The starting design is a 119-residue nanobody that sits against a mostly helical patch of a DUF4248 domain-containing protein from Bacteroides pyogenes.

Target: MKTLTTYEINGFKPFSELAKEYFPNYATTSASAKRMRKDIQKNAVLRAELEAAHYTMQTTMLSPEMQRIIYKHWGMPKMRLALT

Starting nanobody: QVQLVESGGGLVQAGGSLRLSCTASGRTSSILAMAWFRQAPGKEREFLATVMWSDGSTYYMDSVKGRFTISRDKGKNTVYLQMDSLKPEDTAVYYCTAELDDERSKNYWGQGTQVTVSS

Folding the sequences together gives this model.
């Protein structure tokens, strides 16, 4: 198993792609993205850190910094799915 | 369930300093991060700073960077906010919050402590 700090971040990543990874049980990628934005909105610390990194509700491409922030708060989605 | 109790608020003259404390109890072994927010009358709640519990790494909003310092003492389950060079516009209720590593879309909040900076 590779370290989690830099392995999964390779430039910008579509928000909807990461959302499908965290919330794979929705019928559409759009539904997964809506759920992820809702969960971010409900976590004031995560939301504040993301907003400081220039995240908005219109962000469709996650910068490397935004990705690190999300993984810091939620862990890696594939890592958690594989371990359960 | 985590309970948070803030202390250290009060009245201080502009240019002065104040140190806020927030002590956590309950499921403290699950704390991922603690943070400070504030809310002035008629304004929305404003994020100030956060500290990650495991490694102590910090992040500050530009509005307080250089004047406020967040720190933590894991042994006491306590986060601090050292506030220096206080201005009347820092007058607000200051809230401590905690994020747990197993609750993705929830924070725990303290009751708040009033800080009043007189000119």
């Amino acid at each position: 198993m590779k370290t989690l700090t830099t392995y999964e971040i390779n430039g910008f990543k579509p928000f909807s792609e990461l959302a499908k990874e965290y919330f794979p049980n929705y019928a559409t990628t759009s539904a997964s993205a809506k759920r992820m934005r809702k969960d971010i909105q409900k976590n004031a610390v995560l939301r504040a850190e993301l907003e400081a990194a220039h995240y908005t509700m219109q962000t469709t491409m996650l910068s490397p910094e935004m990705q690190r922030i999300i993984y810091k708060h939620w862990g890696m989605p594939k890592m958690r799915l594989a371990l359960t | 369930q985590v309970q948070l109790v803030e202390s250290g608020g009060g009245l201080v003259q502009a240019g002065g300093s104040l140190r806020l404390s927030c002590t956590a109890s309950g499921r403290t072994s699950s704390i991922l991060a603690m943070a400070w927010f504030r809310q002035a009358p008629g304004k929305e709640r404003e994020f100030l700073a956060t500290v990650m519990w495991s490694d102590g790494s910090t992040y500050y909003m530009d509005s307080v960077k250089g004047r406020f310092t967040i720190s933590r003492d894991k042994g006491k389950n306590t986060v601090y906010l050292q506030m220096d060079s206080l201005k009347p516009e820092d007058t607000a209720v200051y809230y401590c919050t905690a994020e747990l590593d197993d609750e993705r879309s929830k924070n725990y909040w303290g009751q708040g402590t009033q800080v009043t900076v007189s000119s």

Residues are numbered sequentially along each chain, without an antibody numbering scheme. The structures, and every rise, fall or lack of change in affinity described here, come from computation rather than measurement.

The nanobody's CDR3 gathers around the target's loop residue N43, with hydrogen bonds from E99, N107 and the backbone of R104. E99 also bonds to the target's H73, R104 to W74 and N107 to the backbone of A44, while S105 rests against D39 and K42. From CDR1, L32 meets the target's H73 and A35 meets V45; from CDR2, M52 lies against K72. The framework takes part too: F37, F47, M61 and W109 together cover the target's helical A44, V45, A48 and A52.

Each trial makes substitutions in the template, meaning the best design so far, and is compared with it.

Q: What does Y59->T do in CDR2?

A: Predicted affinity increases. The tyrosine only grazes the target's A52, whereas threonine packs against E49. A short, polar side chain may fit beside this charged helix surface more comfortably than a large ring. Y59->T joins the template.

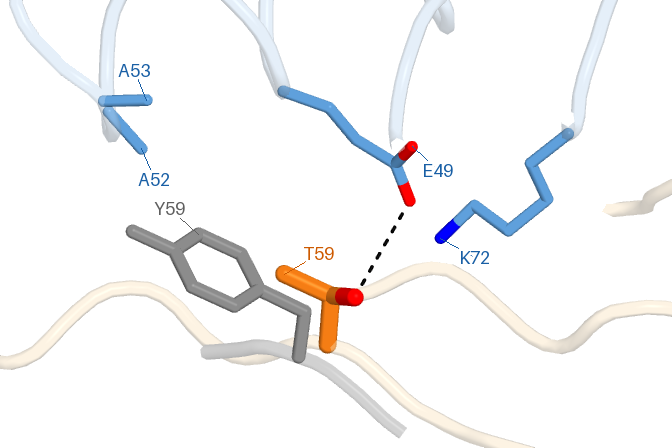
Y59->T near the target's E49, A52 and K72, with the old side chain in gray, the new one in orange and target residues in blue. The close-ups each come from a single predicted structure, whose polar contacts are dashed; the description keeps to bonds found in a majority of the models.

Q: How does M52->E fare, also in CDR2?

A: Predicted affinity decreases sharply. Methionine packs against the target's K72, but with glutamate the nanobody has no reliable modelled pose. An acid might seem a natural partner for lysine, yet methionine probably uses the lysine's hydrocarbon stem, and a new negative charge could be repelled by the target's nearby E49. The template keeps M52.

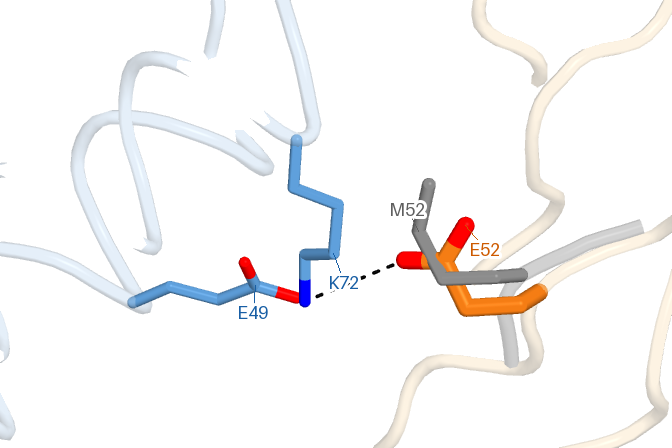
M52->E with the target's E49 and K72.

Q: What happens with S105->L in CDR3?

A: It is predicted to impair binding. Serine touches both D39 and K42 on the target, while leucine holds on to D39 alone. The nanobody's T50 gains contact with the target's V45, but that does not compensate. A larger, greasy side chain seems poorly suited to these charged neighbors, and serine stays.

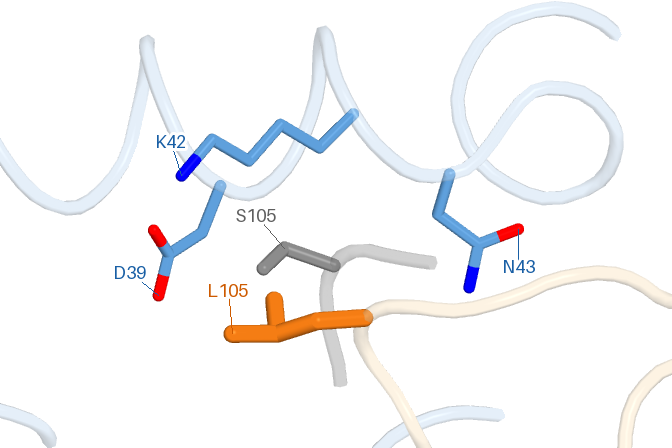
S105->L beside the target's D39, K42 and N43.

Q: What is the effect of A35->Y in CDR1?

A: The substitution is predicted to be severely damaging. Alanine's methyl group packs against the target's V45, and the tyrosine variant cannot be placed on the target with confidence. The likely reason is that the two surfaces already meet closely here, leaving no room for a ring. A35 is retained.

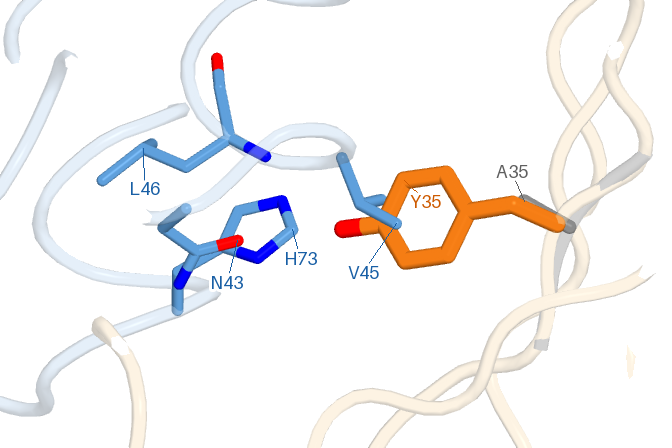
A35->Y laid onto the earlier design's pose, with the target's N43, V45, L46 and H73.

Q: What comes of R104->P in CDR3?

A: Predicted affinity is lower. Arginine packs on the target's W74 and makes backbone hydrogen bonds with N43 and W74. Proline preserves the N43 bond but leaves W74, touching the target's R80 instead, and the nanobody's S105 gains a hydrogen bond to D39. These new contacts apparently do not replace a long side chain lying against tryptophan, so the template is unchanged.

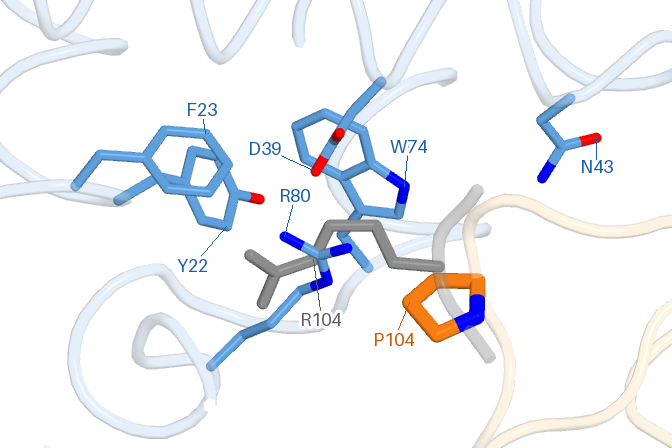
R104->P among the target's F23, N43, W74 and R80.

Q: And R104->Y, at the same position?

A: Predicted affinity is much lower. Tyrosine packs against the target's F23 and W74 and keeps the backbone bond to N43. However, the hydrogen bond to W74 disappears, as does the one from the nanobody's N107 to N43. The rigid ring may disturb the loop's polar contacts. Like proline, it also gives up arginine's charge and flexibility. R104 remains.

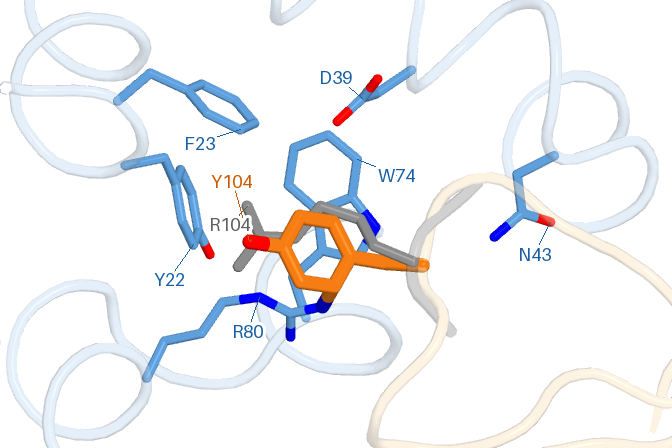
R104->Y among the target's F23, N43, W74 and R80.

Q: How does N107->W affect the design?

A: It is predicted to be strongly deleterious. In CDR3, this asparagine packs against the target's N43 and A44, hydrogen bonding to the former and to the backbone of the latter. With tryptophan, no dependable pose emerges. A compact amide can approach a backbone in a way that a bulky indole probably cannot. The substitution is dropped.

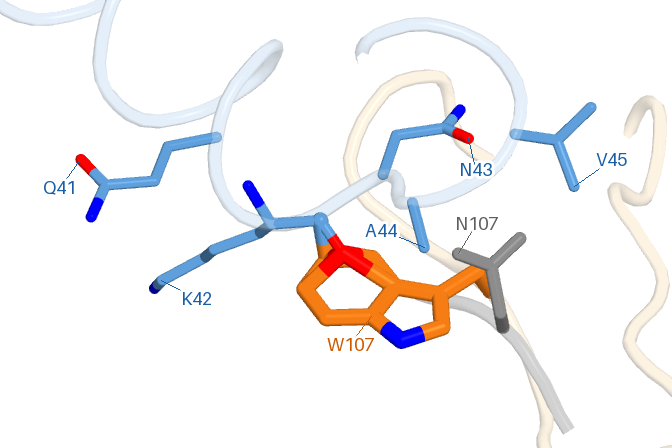
N107->W next to the target's K42, N43, A44 and V45.

Q: What does L32->F bring to CDR1?

A: Predicted affinity falls steeply. Leucine packs on the target's H73, while the phenylalanine variant has no well-defined position on the target. Both residues are hydrophobic, which suggests a problem of shape: the longer, flat ring may not fit where the branched leucine does. The template keeps L32.

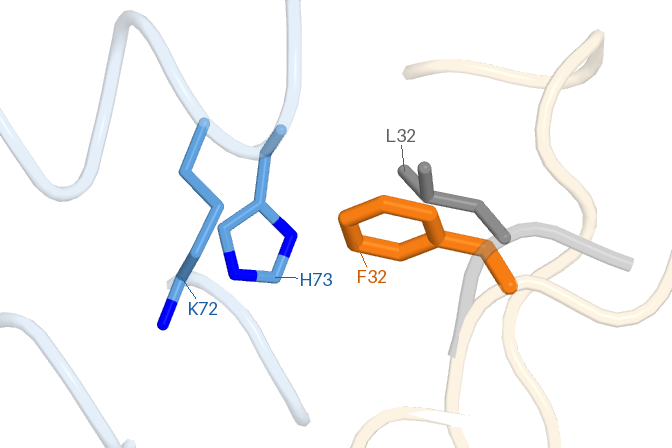
L32->F with the target's K72 and H73.

Q: What follows from K106->V + N107->T in CDR3?

A: The pair is predicted to impair binding greatly. K106 only brushes the target's K42, whereas N107 bonds to N43 and the A44 backbone; after the change, the pose is uncertain. Losing the amide is a plausible cause, in line with the tryptophan trial, but neither substitution is tested alone and valine may contribute. Neither is kept.

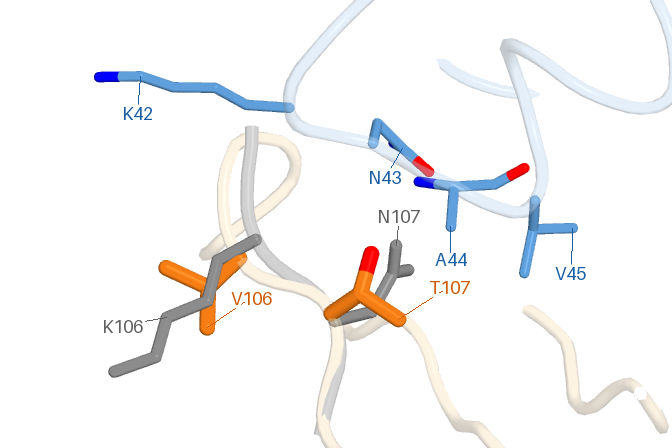
K106->V + N107->T laid onto the earlier design's pose, with the target's K42, N43, A44 and V45.

Q: What is the result of E99->H in CDR3?

A: Predicted affinity decreases by a large margin. Glutamate packs against and hydrogen bonds with both N43 and H73, linking the target's loop to a helix. The histidine variant yields no trustworthy pose. Histidine can form hydrogen bonds too, but presumably lacks the carboxylate's charge and geometry for this bridge. E99 stays.

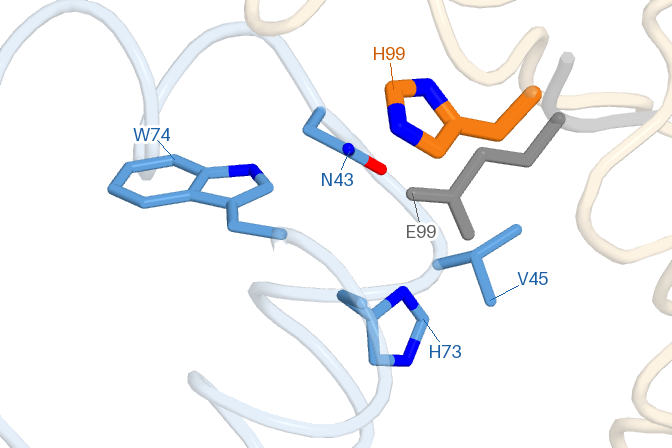
E99->H with the target's N43, V45, H73 and W74.

Q: What about T59->M in CDR2?

A: It is predicted to be neutral. Methionine packs on the target's E49 just as threonine does. Elsewhere, the nanobody's M61 gains contact with A52 while its T50 loses contact with E49. Threonine's hydroxyl therefore seems dispensable, and its advantage over tyrosine may lie in shedding the ring. With nothing gained, T59 is retained.

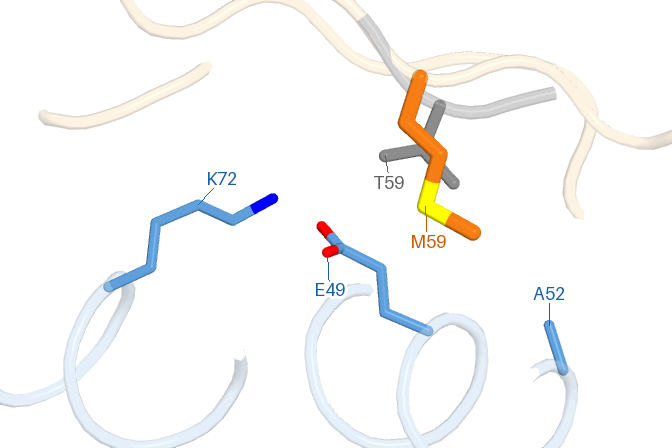
T59->M near the target's E49, A52 and K72.

Q: What does D55->F do, in the same loop?

A: Predicted affinity is lower. Neither aspartate nor phenylalanine makes a lasting contact with the target, though the nanobody's T59 loses its packing on E49. The effect may be indirect, through the shape of CDR2, but the contacts do not settle it. The template keeps D55.

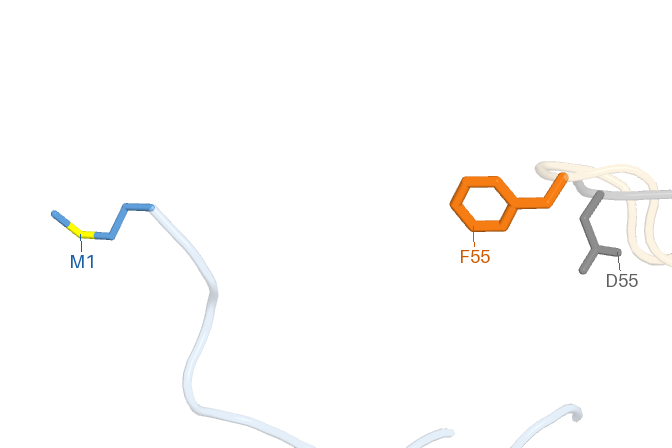
D55->F with the target's M1.

Q: How does S105->Y fare in CDR3?

A: It is predicted to be deleterious. Tyrosine packs on the target's D39 and K42, as serine does, and the nanobody's R104 gains a hydrogen bond to the W74 backbone. Those contacts offer no explanation for the decline. Taken with leucine, the result suggests that this position disfavors bulk. Tyrosine is not carried forward.

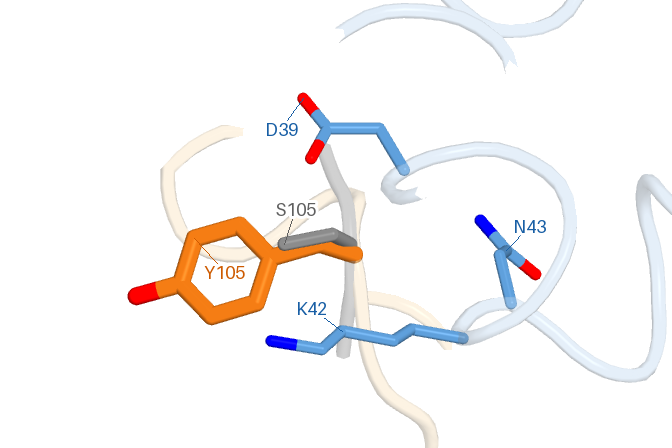
S105->Y beside the target's D39, K42 and N43.

Q: What happens with T97->Y, at the base of CDR3?

A: The change is predicted to be highly damaging. Threonine makes only glancing contact with the target's V45, and tyrosine leaves the complex without a convincing pose. A light contact need not mean spare room: as at position 35, a ring near V45 probably crowds the interface. T97 remains.

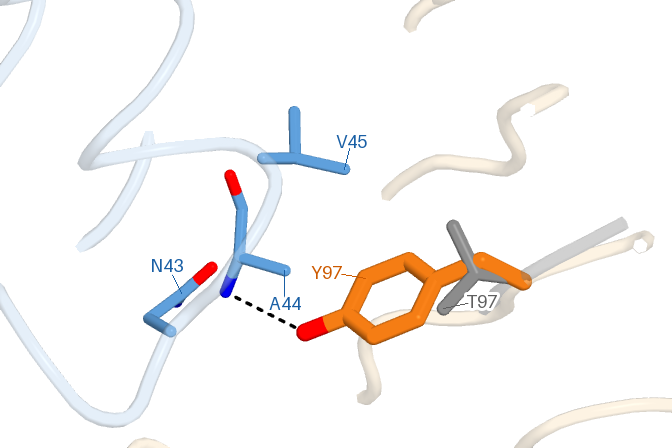
T97->Y near the target's N43, A44 and V45.

Q: What is the effect of D101->R + S105->T in CDR3?

A: Together they are predicted to improve binding. Position 101 has no persistent target contact before or after, and threonine at 105 preserves the packing on D39 and K42. The nanobody's T50 also gains packing on the target's V45 and a hydrogen bond to E49. Threonine stays small and polar, while the charge reversal at 101 might alter the loop's shape or electrostatics, but the credit cannot be divided between them. Both enter the template.

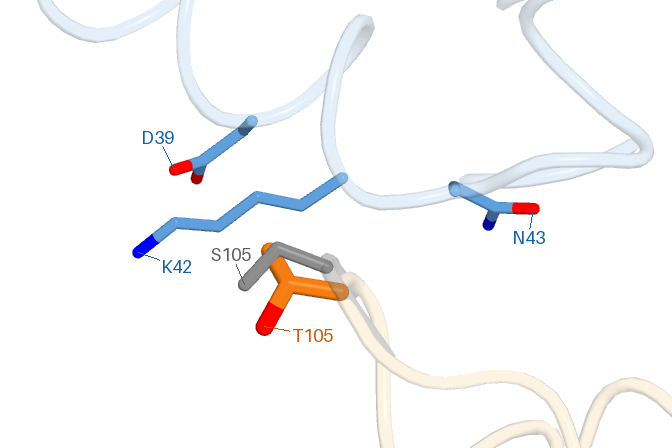
S105->T beside the target's D39, K42 and N43.

Q: What comes of A33->L in CDR1?

A: Predicted affinity is higher. Alanine has no steady contact with the target, but leucine reaches V45. Meanwhile, the nanobody's T50 loses its hydrogen bond to E49, and T59 loses both its packing on E49 and a hydrogen bond to K72. Covering a hydrophobic valine seems to be worth more than these contacts with charged residues. A33->L joins the template.

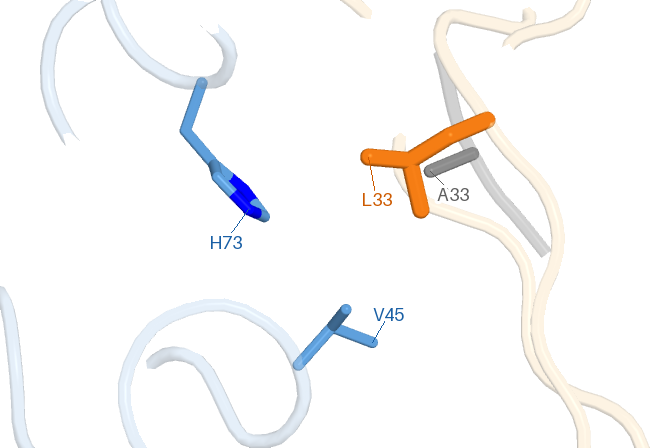
A33->L with the target's V45 and H73.

The best design overall carries A33->L + Y59->T + D101->R + S105->T. Its predicted affinity is much higher than that of the starting nanobody, and its interface is modelled with confidence.

Final nanobody: QVQLVESGGGLVQAGGSLRLSCTASGRTSSILLMAWFRQAPGKEREFLATVMWSDGSTTYMDSVKGRFTISRDKGKNTVYLQMDSLKPEDTAVYYCTAELRDERTKNYWGQGTQVTVSS

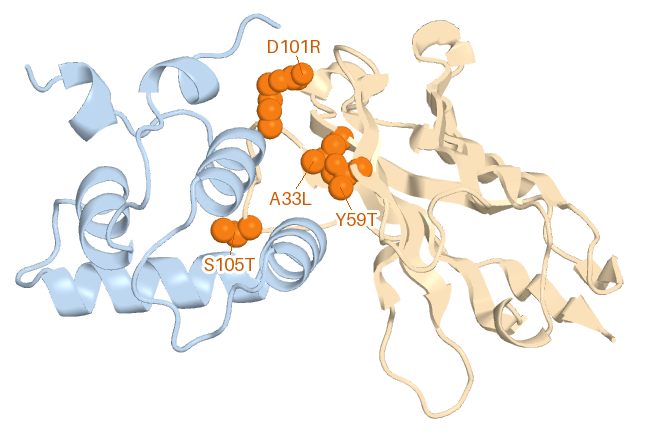
The whole final complex, with the target in pale blue, the nanobody in pale orange and the side chains that differ from the start as orange spheres.

The predictions favor a binder that covers the target's A44, V45, A48 and A52 with a closely fitted hydrophobic surface. The nanobody's framework residues F37, F47, M61 and W109 supply much of it, although the trials do not vary them. Around the target's V45, placement matters: leucine is favored at nanobody position 33, while 35 and 97 do better with their small alanine and threonine than with tyrosine. Leucine at 32 suits the target's H73, and methionine at 52 suits K72.

Around the target's N43, the predictions favor precise polar contacts from CDR3: E99 bridging N43 and H73, N107 bonding to the A44 backbone, and R104 lying on W74 while its backbone bonds to N43. Position 105 prefers a small polar residue against the target's D39 and K42, with threonine supported only in combination with R101. Position 59 takes threonine or methionine over tyrosine.

The things to avoid are an acid at 52, bulk at 105, and replacing E99, R104 or N107. New aromatic rings deserve particular caution, since every one introduced in these trials lowers predicted affinity.